The target is an Hpt domain-containing protein from Rhodobacterales.

Target sequence: MTKFRDDDIDLIDMDQLLTVMAELGEDLYVQLLGQLSDDGQVLLKNAGDQQGGLTLRNLDAELHALKGAAATLGLRGVGANAQTLRDKPDATRTDVAGVIDILRQSVAVAKRVASS

Starting nanobody, numbered sequentially along the chain: QVQLQESGGGLVQAGGSLRLSCAASGGNFGVFYMAWFRQAPGKAREFAAGIEWDDGDTDYEDSVKGRFTISRDNAKNTMYLQMNSLKPEDTAVYYCAAILYIKRGGYLIRVGPSYWGKGTQVTVSS

The two are predicted to dock like this:
Amino acid sequence: MTKFRDDDIDLIDMDQLLTVMAELGEDLYVQLLGQLSDDGQVLLKNAGDQQGGLTLRNLDAELHALKGAAATLGLRGVGANAQTLRDKPDATRTDVAGVIDILRQSVAVAKRVASS
Amino acid sequence: QVQLQESGGGLVQAGGSLRLSCAASGGNFGVFYMAWFRQAPGKAREFAAGIEWDDGDTDYEDSVKGRFTISRDNAKNTMYLQMNSLKPEDTAVYYCAAILYIKRGGYLIRVGPSYWGKGTQVTVSS
Repeated sequence: MTKFRDDDIDLIDMDQLLTVMAELGEDLYVQLLGQLSDDGQVLLKNAGDQQGGLTLRNLDAELHALKGAAATLGLRGVGANAQTLRDKPDATRTDVAGVIDILRQSVAVAKRVASS
Repeated sequence: QVQLQESGGGLVQAGGSLRLSCAASGGNFGVFYMAWFRQAPGKAREFAAGIEWDDGDTDYEDSVKGRFTISRDNAKNTMYLQMNSLKPEDTAVYYCAAILYIKRGGYLIRVGPSYWGKGTQVTVSS
């Protein structure tokens, strides 16, 4: 399969996504994805005003909240990467940007699944 | 729960044609890369043809190019594989697959579960 790369990325917990969407309905689920995306942008902005590991210690509560909300919405990759970032004492703004890029991609996929 | 059901397999003489169908239930093809794989006796399962559901972009394994055509019918949530000029080496179990993906640059990356049908036998006699 020449179009596919061999480096799979575990972004979506489909069972959780479909379960939560069925419980909440499509409109509310999509609204929550949008809120999570907005929360990610705020987190990135907060990280962007500071350099080095000290600033990420101040963001730990926000990363914890991101991990929890992502897990609830079926965004497995976001949760895992947020946790990895929380466990990295020398994490940088670049590391935060990487997690927020994962969030952006995951939200886009989840919205497609919800609307299908 | 996405479920895929293949149909259209059978016995055909070399040079003949068959059309395989893959119908989805429990979900829509719209988020998946849809593909046909095949497994000949004693061999590994291999990619034959695929289609990106959103833009219709197709891909074929070299040994089937020009003979096989993958297509879709969005209204029926069904994918097809038209197989012409069949050869004995096309004998295999054909599987329908739905692969959750994203595009990154010029490549596709698997990002979630893949779903598989149970397969349909195609046998090409010489």

All structures and binding outcomes here were predicted by computation, and none was measured.

The first step, R104V in the nanobody's CDR3, left predicted binding unchanged. Arg104 had hydrogen-bonded to Gln105 on a target helix, whereas the short, nonpolar valine made no lasting contact. That bond appeared dispensable, and the starting design remained the baseline, the best design so far.

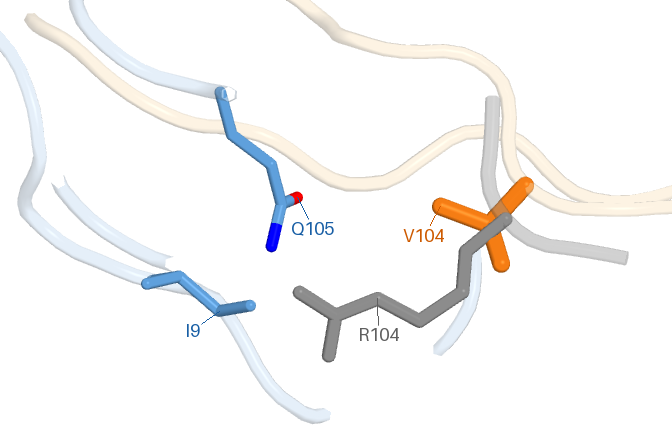
R104V beside target Ile9 and Gln105, with the old side chain in gray, the new one in orange and target residues in blue. Here and below, any dashes link polar atoms that lie close in one sampled model; the text follows the consensus of the predictions, so the two can differ.

Combining P113M and Y115F in CDR3 made the nanobody much less likely to bind, by the model. Pro113 had rested against target Met14, which Tyr115 only grazed, and the variant could not be placed with confidence. Losing proline's rigidity may have loosened the loop, but the substitutions were not separated.

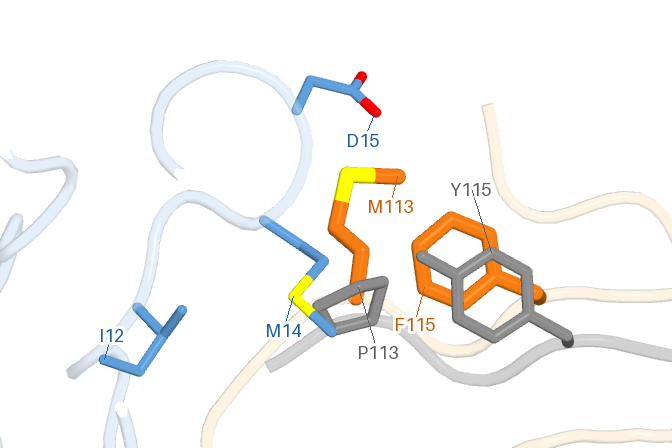
P113M and Y115F near target Ile12, Met14 and Asp15.

With Y101D and L108D, both in CDR3, predicted binding was sharply reduced. Tyr101 and Leu108 had both lain against target Phe4, and Leu108 also touched Lys3 and formed backbone hydrogen bonds with Lys3 and Arg5. No reliable complex emerged, plausibly because charged aspartates are poor neighbors for a phenyl ring.

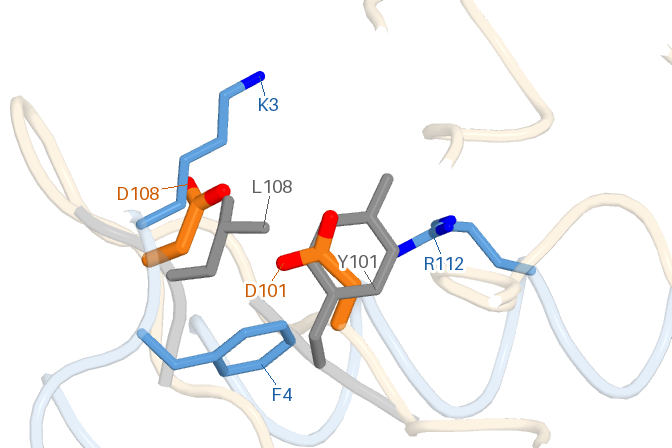
L108D and Y101D, overlaid on the earlier design's pose, with target Lys3, Phe4 and Arg112.

The CDR1 pair G30Y and V31I made no real difference to predicted binding. Gly30 had brushed target Arg112, and tyrosine found no steady partner. Ile31 reproduced valine's backbone hydrogen bond to Arg112 and its packing against Arg112 and Val113, so the extra bulk seemed to add nothing.

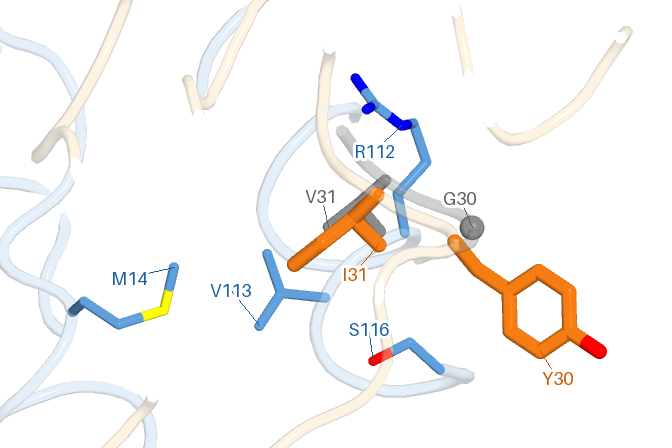
V31I and G30Y with target Met14, Arg112, Val113 and Ser116.

L100Y with V111Q, in CDR3, left the design far less likely to bind, by the model. Leu100 had filled a hydrophobic patch formed by target Ile12, Met14 and Val109. Val111 had touched Leu11 and bonded, backbone to backbone, with Leu11 and Ile12. The variant had no dependable pose, and either larger, more polar side chain could have spoiled the fit.

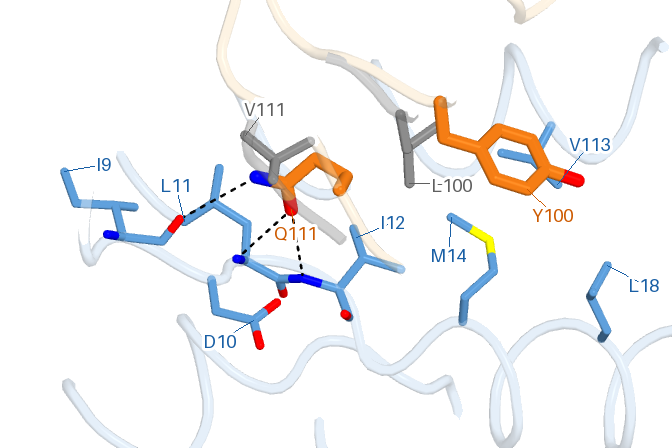
V111Q and L100Y among target Ile9, Asp10, Leu11, Ile12, Met14, Leu18 and Val113.

The next step joined Y33S in CDR1 to Y115F, and predicted binding fell steeply. Tyr33 had covered target Met1 and Phe4, a surface too broad for serine, and the model found no convincing arrangement. Lost aromatic packing was a reasonable explanation, although Y115F, at the edge of Met14, had now featured in two large drops.

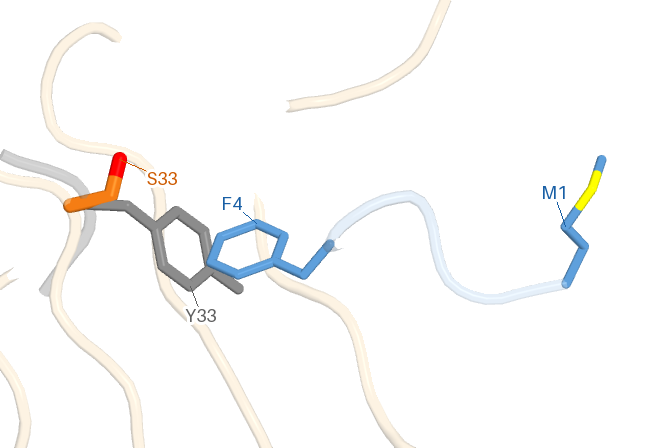
Y33S next to target Met1 and Phe4.

Predicted binding held level after D59Q in CDR2. Aspartate's hydrogen bond to target Thr2 gave way to glutamine resting against Lys3, apparently an even trade.

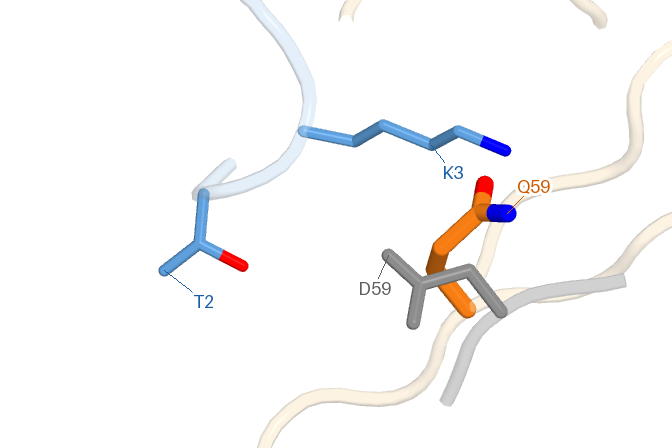
D59Q with target Thr2 and Lys3.

D57E, also in CDR2, left the nanobody about as likely to bind, by the model. Glutamate kept the salt bridge that aspartate had made with target Lys3, whose flexible side chain could presumably meet either length of acid.

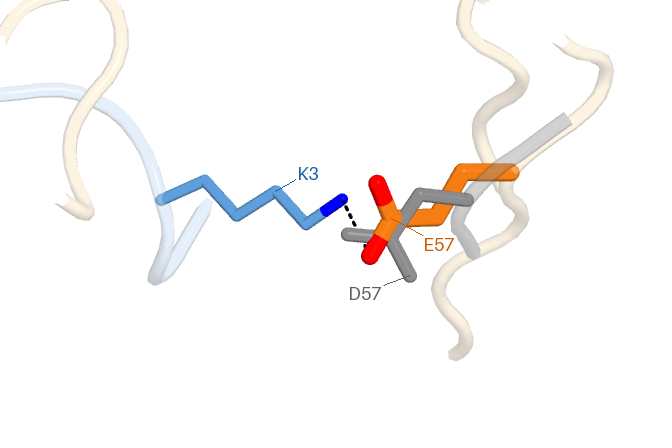
D57E facing target Lys3.

V111L alone greatly reduced predicted binding. Val111 had lain against target Leu11 while its backbone paired with Leu11 and Ile12, but with leucine no trustworthy complex formed. Both residues are hydrophobic, so size or shape was the likely issue. Valine is compact and favors the extended backbone that such pairing needs.

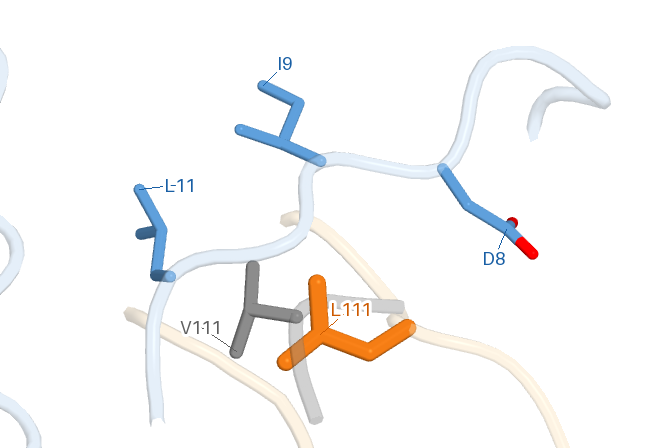
V111L, overlaid on the earlier design's pose, with target Asp8, Ile9 and Leu11.

When Y33F was paired with L100R, predicted binding was again heavily reduced. The model could not settle on a pose. Position 33 kept a ring that could in principle still meet target Met1 and Phe4, but arginine brought a charge to the nonpolar patch of Ile12, Met14 and Val109, making it the stronger suspect.

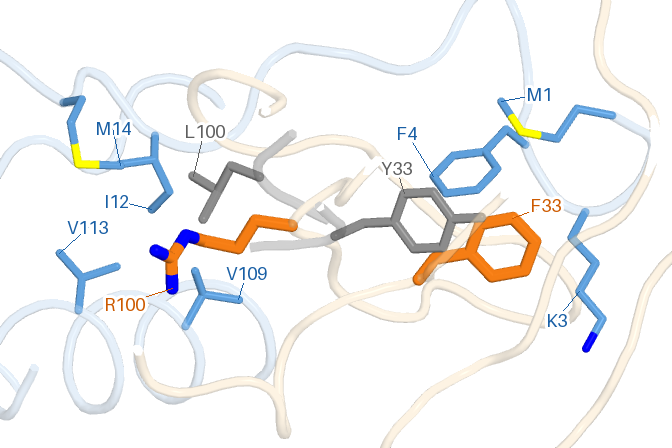
L100R and Y33F with target Met1, Lys3, Phe4, Ile12, Met14, Val109 and Val113.

Y33F together with Y115W left predicted binding essentially unchanged. Phe33 held target Phe4 but let go of Met1, and Trp115 leaned more fully on Met14 than tyrosine had. Framework residues Phe37 and Phe47 gained contact with Phe4, and Phe47 with Thr2 as well. Meanwhile the binder lost the Asp57 salt bridge to Lys3, Tyr101's contact with Phe4 and Arg110's packing against Asp8. This tolerance of Phe33 pointed further toward L100R as the cause of the previous drop.

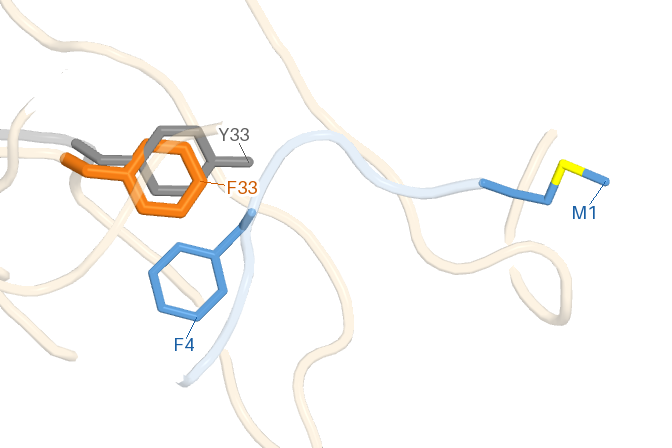
Y33F beside target Met1 and Phe4.

By the model, R104P with Y115L made binding much less likely. Arg104 had bonded to target Gln105 and Tyr115 had skimmed Met14, but the variant's position was uncertain. Since valine had shown the Gln105 bond to be expendable, proline's backbone constraint or the loss of the ring at 115 was the more probable cause.

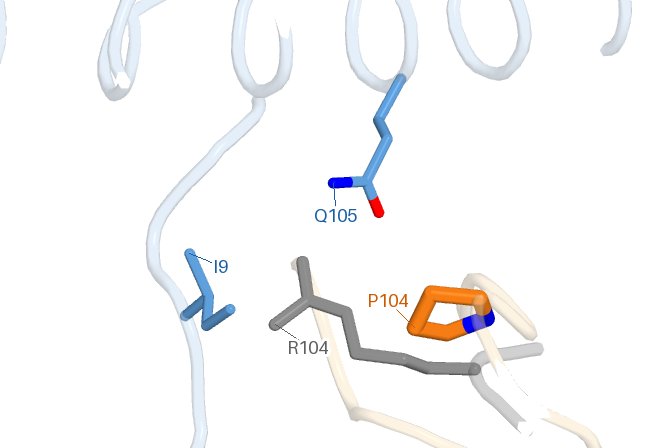
R104P near target Ile9 and Gln105.

D57N in CDR2 and R110V in CDR3 had no appreciable effect on predicted binding. Asn57 gave up the salt bridge to target Lys3, and Val110 the one to Asp8. Valine nevertheless kept the packing against Phe4 and Asp8 and the backbone pairing with Ile9 in the target's short strand, suggesting that these mattered more than the charges.

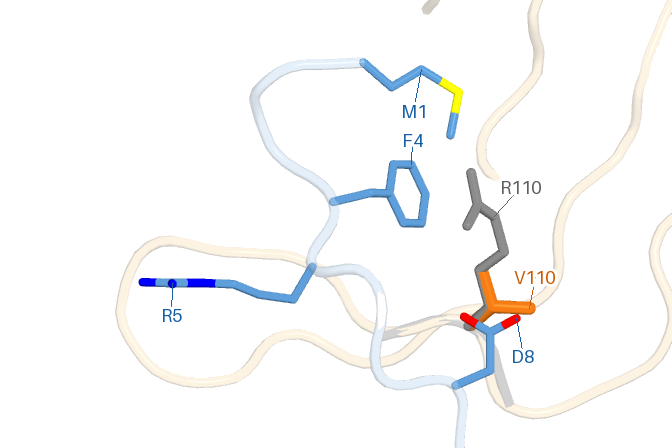
R110V with target Met1, Phe4, Arg5 and Asp8.

L108I in CDR3 improved predicted binding. Like leucine, isoleucine touched target Lys3 and Phe4 and formed backbone bonds with Lys3 and Arg5. Around it, binder Phe37 and Phe47 picked up Phe4 and Phe47 reached Thr2, while Glu52 lost its salt bridge to Lys3 and Tyr101 left Phe4. Isoleucine's branching near the backbone may have steadied the extended loop. The framework contacts were not explanation enough, having appeared earlier without benefit. This design became the baseline.

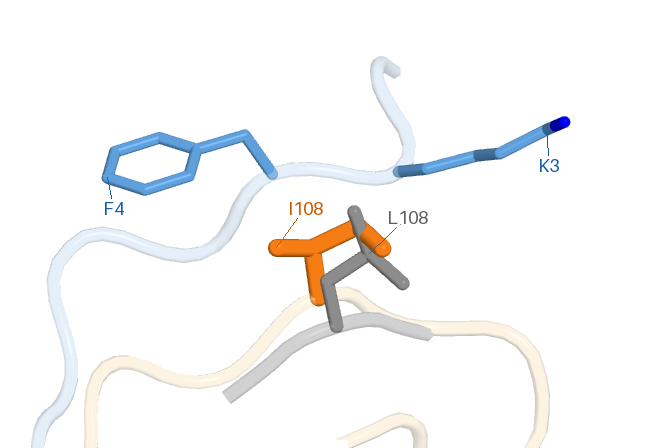
L108I against target Lys3 and Phe4.

Adding V31P in CDR1 and Y107R in CDR3 made the nanobody more likely to bind, by the model. Pro31 kept valine's backbone bond and packing with target Arg112 and also reached Val113 and Ser116, while binder Tyr101 gained contact with Arg112. Arg107 stayed against Arg5 despite their like charges but lost tyrosine's contact with Lys3. Arg5 also lost its backbone bond to binder Ile108 and its contact with binder Ile109. Proline's broader packing offered a plausible reason for the gain, though neither substitution was tested alone. Both were carried forward.

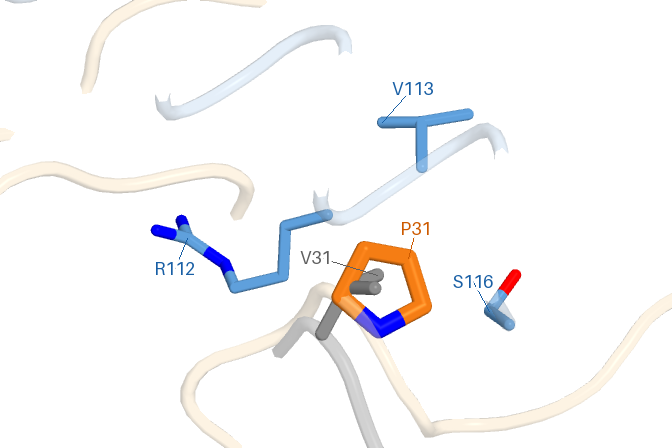
V31P with target Arg112, Val113 and Ser116.

With N28T and F32Y in CDR1, predicted binding was improved. Asn28 had rested on target Ser116 and Phe32 on Met14, yet their replacements only grazed those partners, so the contacts did not explain the result. The pair joined the baseline.

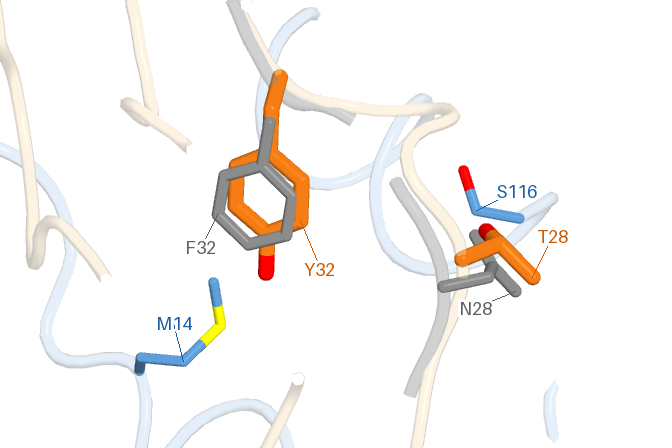
F32Y and N28T near target Met14 and Ser116.

T28V in CDR1 with V111I in CDR3 reduced predicted binding by a wide margin. Val28 sat more closely against target Ser116 than threonine had. Ile111 preserved the backbone bonds to Leu11 and Ile12 and the packing with Leu11 and Val109, although binder Ile109 lost touch with Asp8. These small shifts hardly accounted for the drop. The earlier leucine result hinted that position 111 had no room for another carbon, but T28V could not be excluded.

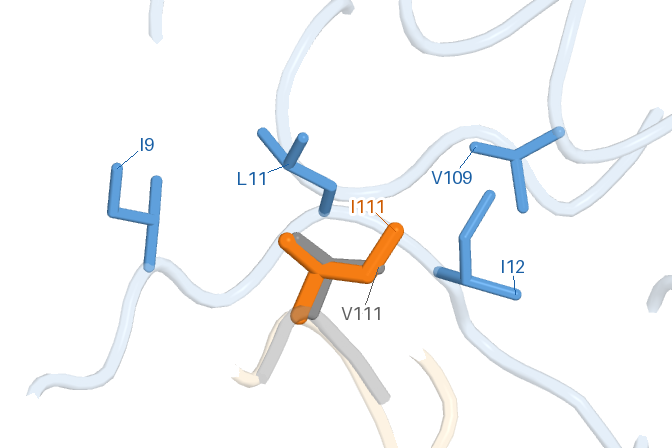
V111I among target Ile9, Leu11, Ile12 and Val109.

After P31E in CDR1, the design was far less likely to bind, by the model. Glutamate retained the backbone bond and packing with target Arg112 and hydrogen-bonded to Ser116. However, proline's packing against Val113 and Ser116 disappeared, as did binder Tyr101's contact with Arg112. Together with the valine and isoleucine results, this suggested that the site preferred a nonpolar side chain, even beside an arginine.

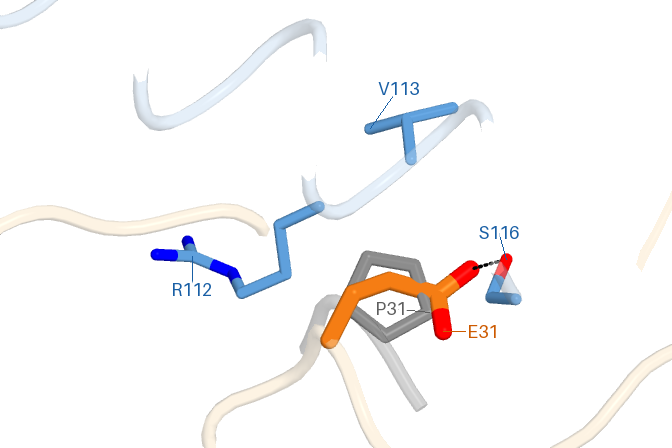
P31E with target Arg112, Val113 and Ser116.

The best design overall carried N28T, V31P, F32Y, Y107R and L108I. Its modelled interface was confident, and its predicted binding was greatly improved over the start.

Final sequence: QVQLQESGGGLVQAGGSLRLSCAASGGTFGPYYMAWFRQAPGKAREFAAGIEWDDGDTDYEDSVKGRFTISRDNAKNTMYLQMNSLKPEDTAVYYCAAILYIKRGGRIIRVGPSYWGKGTQVTVSS

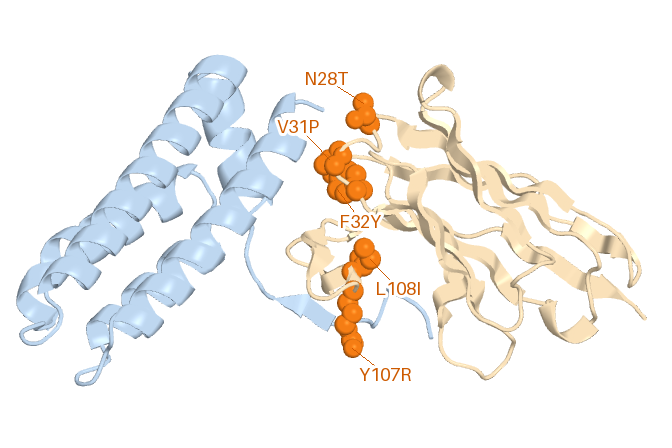
The final complex, with the target in pale blue, the nanobody in pale orange and side chains that differ from the start as orange spheres.

For this target, the predictions favored a CDR3 running along the N-terminal segment, with binder residues 108, 110 and 111 bonding through their backbones to target Lys3, Asp7, Ile9, Leu11 and Ile12. Isoleucine was preferred at 108, and valine was best kept at 111. Target Phe4 called for hydrophobic neighbors, supplied by binder Phe37, Phe47, Ile99 and Ile108. On the helical side, the model favored Leu100 against target Ile12, Met14 and Val109, Pro113 against Met14, and a nonpolar residue at 31, with proline in the best design, against Arg112 and Val113.

The polar side-chain contacts from binder positions 57, 59, 104 and 110 could be traded away with little predicted cost. The clearest things to avoid were leucine at 111 and glutamate at 31. On the weaker evidence of paired substitutions, the predictions also disfavored other larger residues at 111, charged or bulky polar residues at 100, aspartates at 101 and 108, proline at 104, and giving up the ring at 33 or the proline at 113.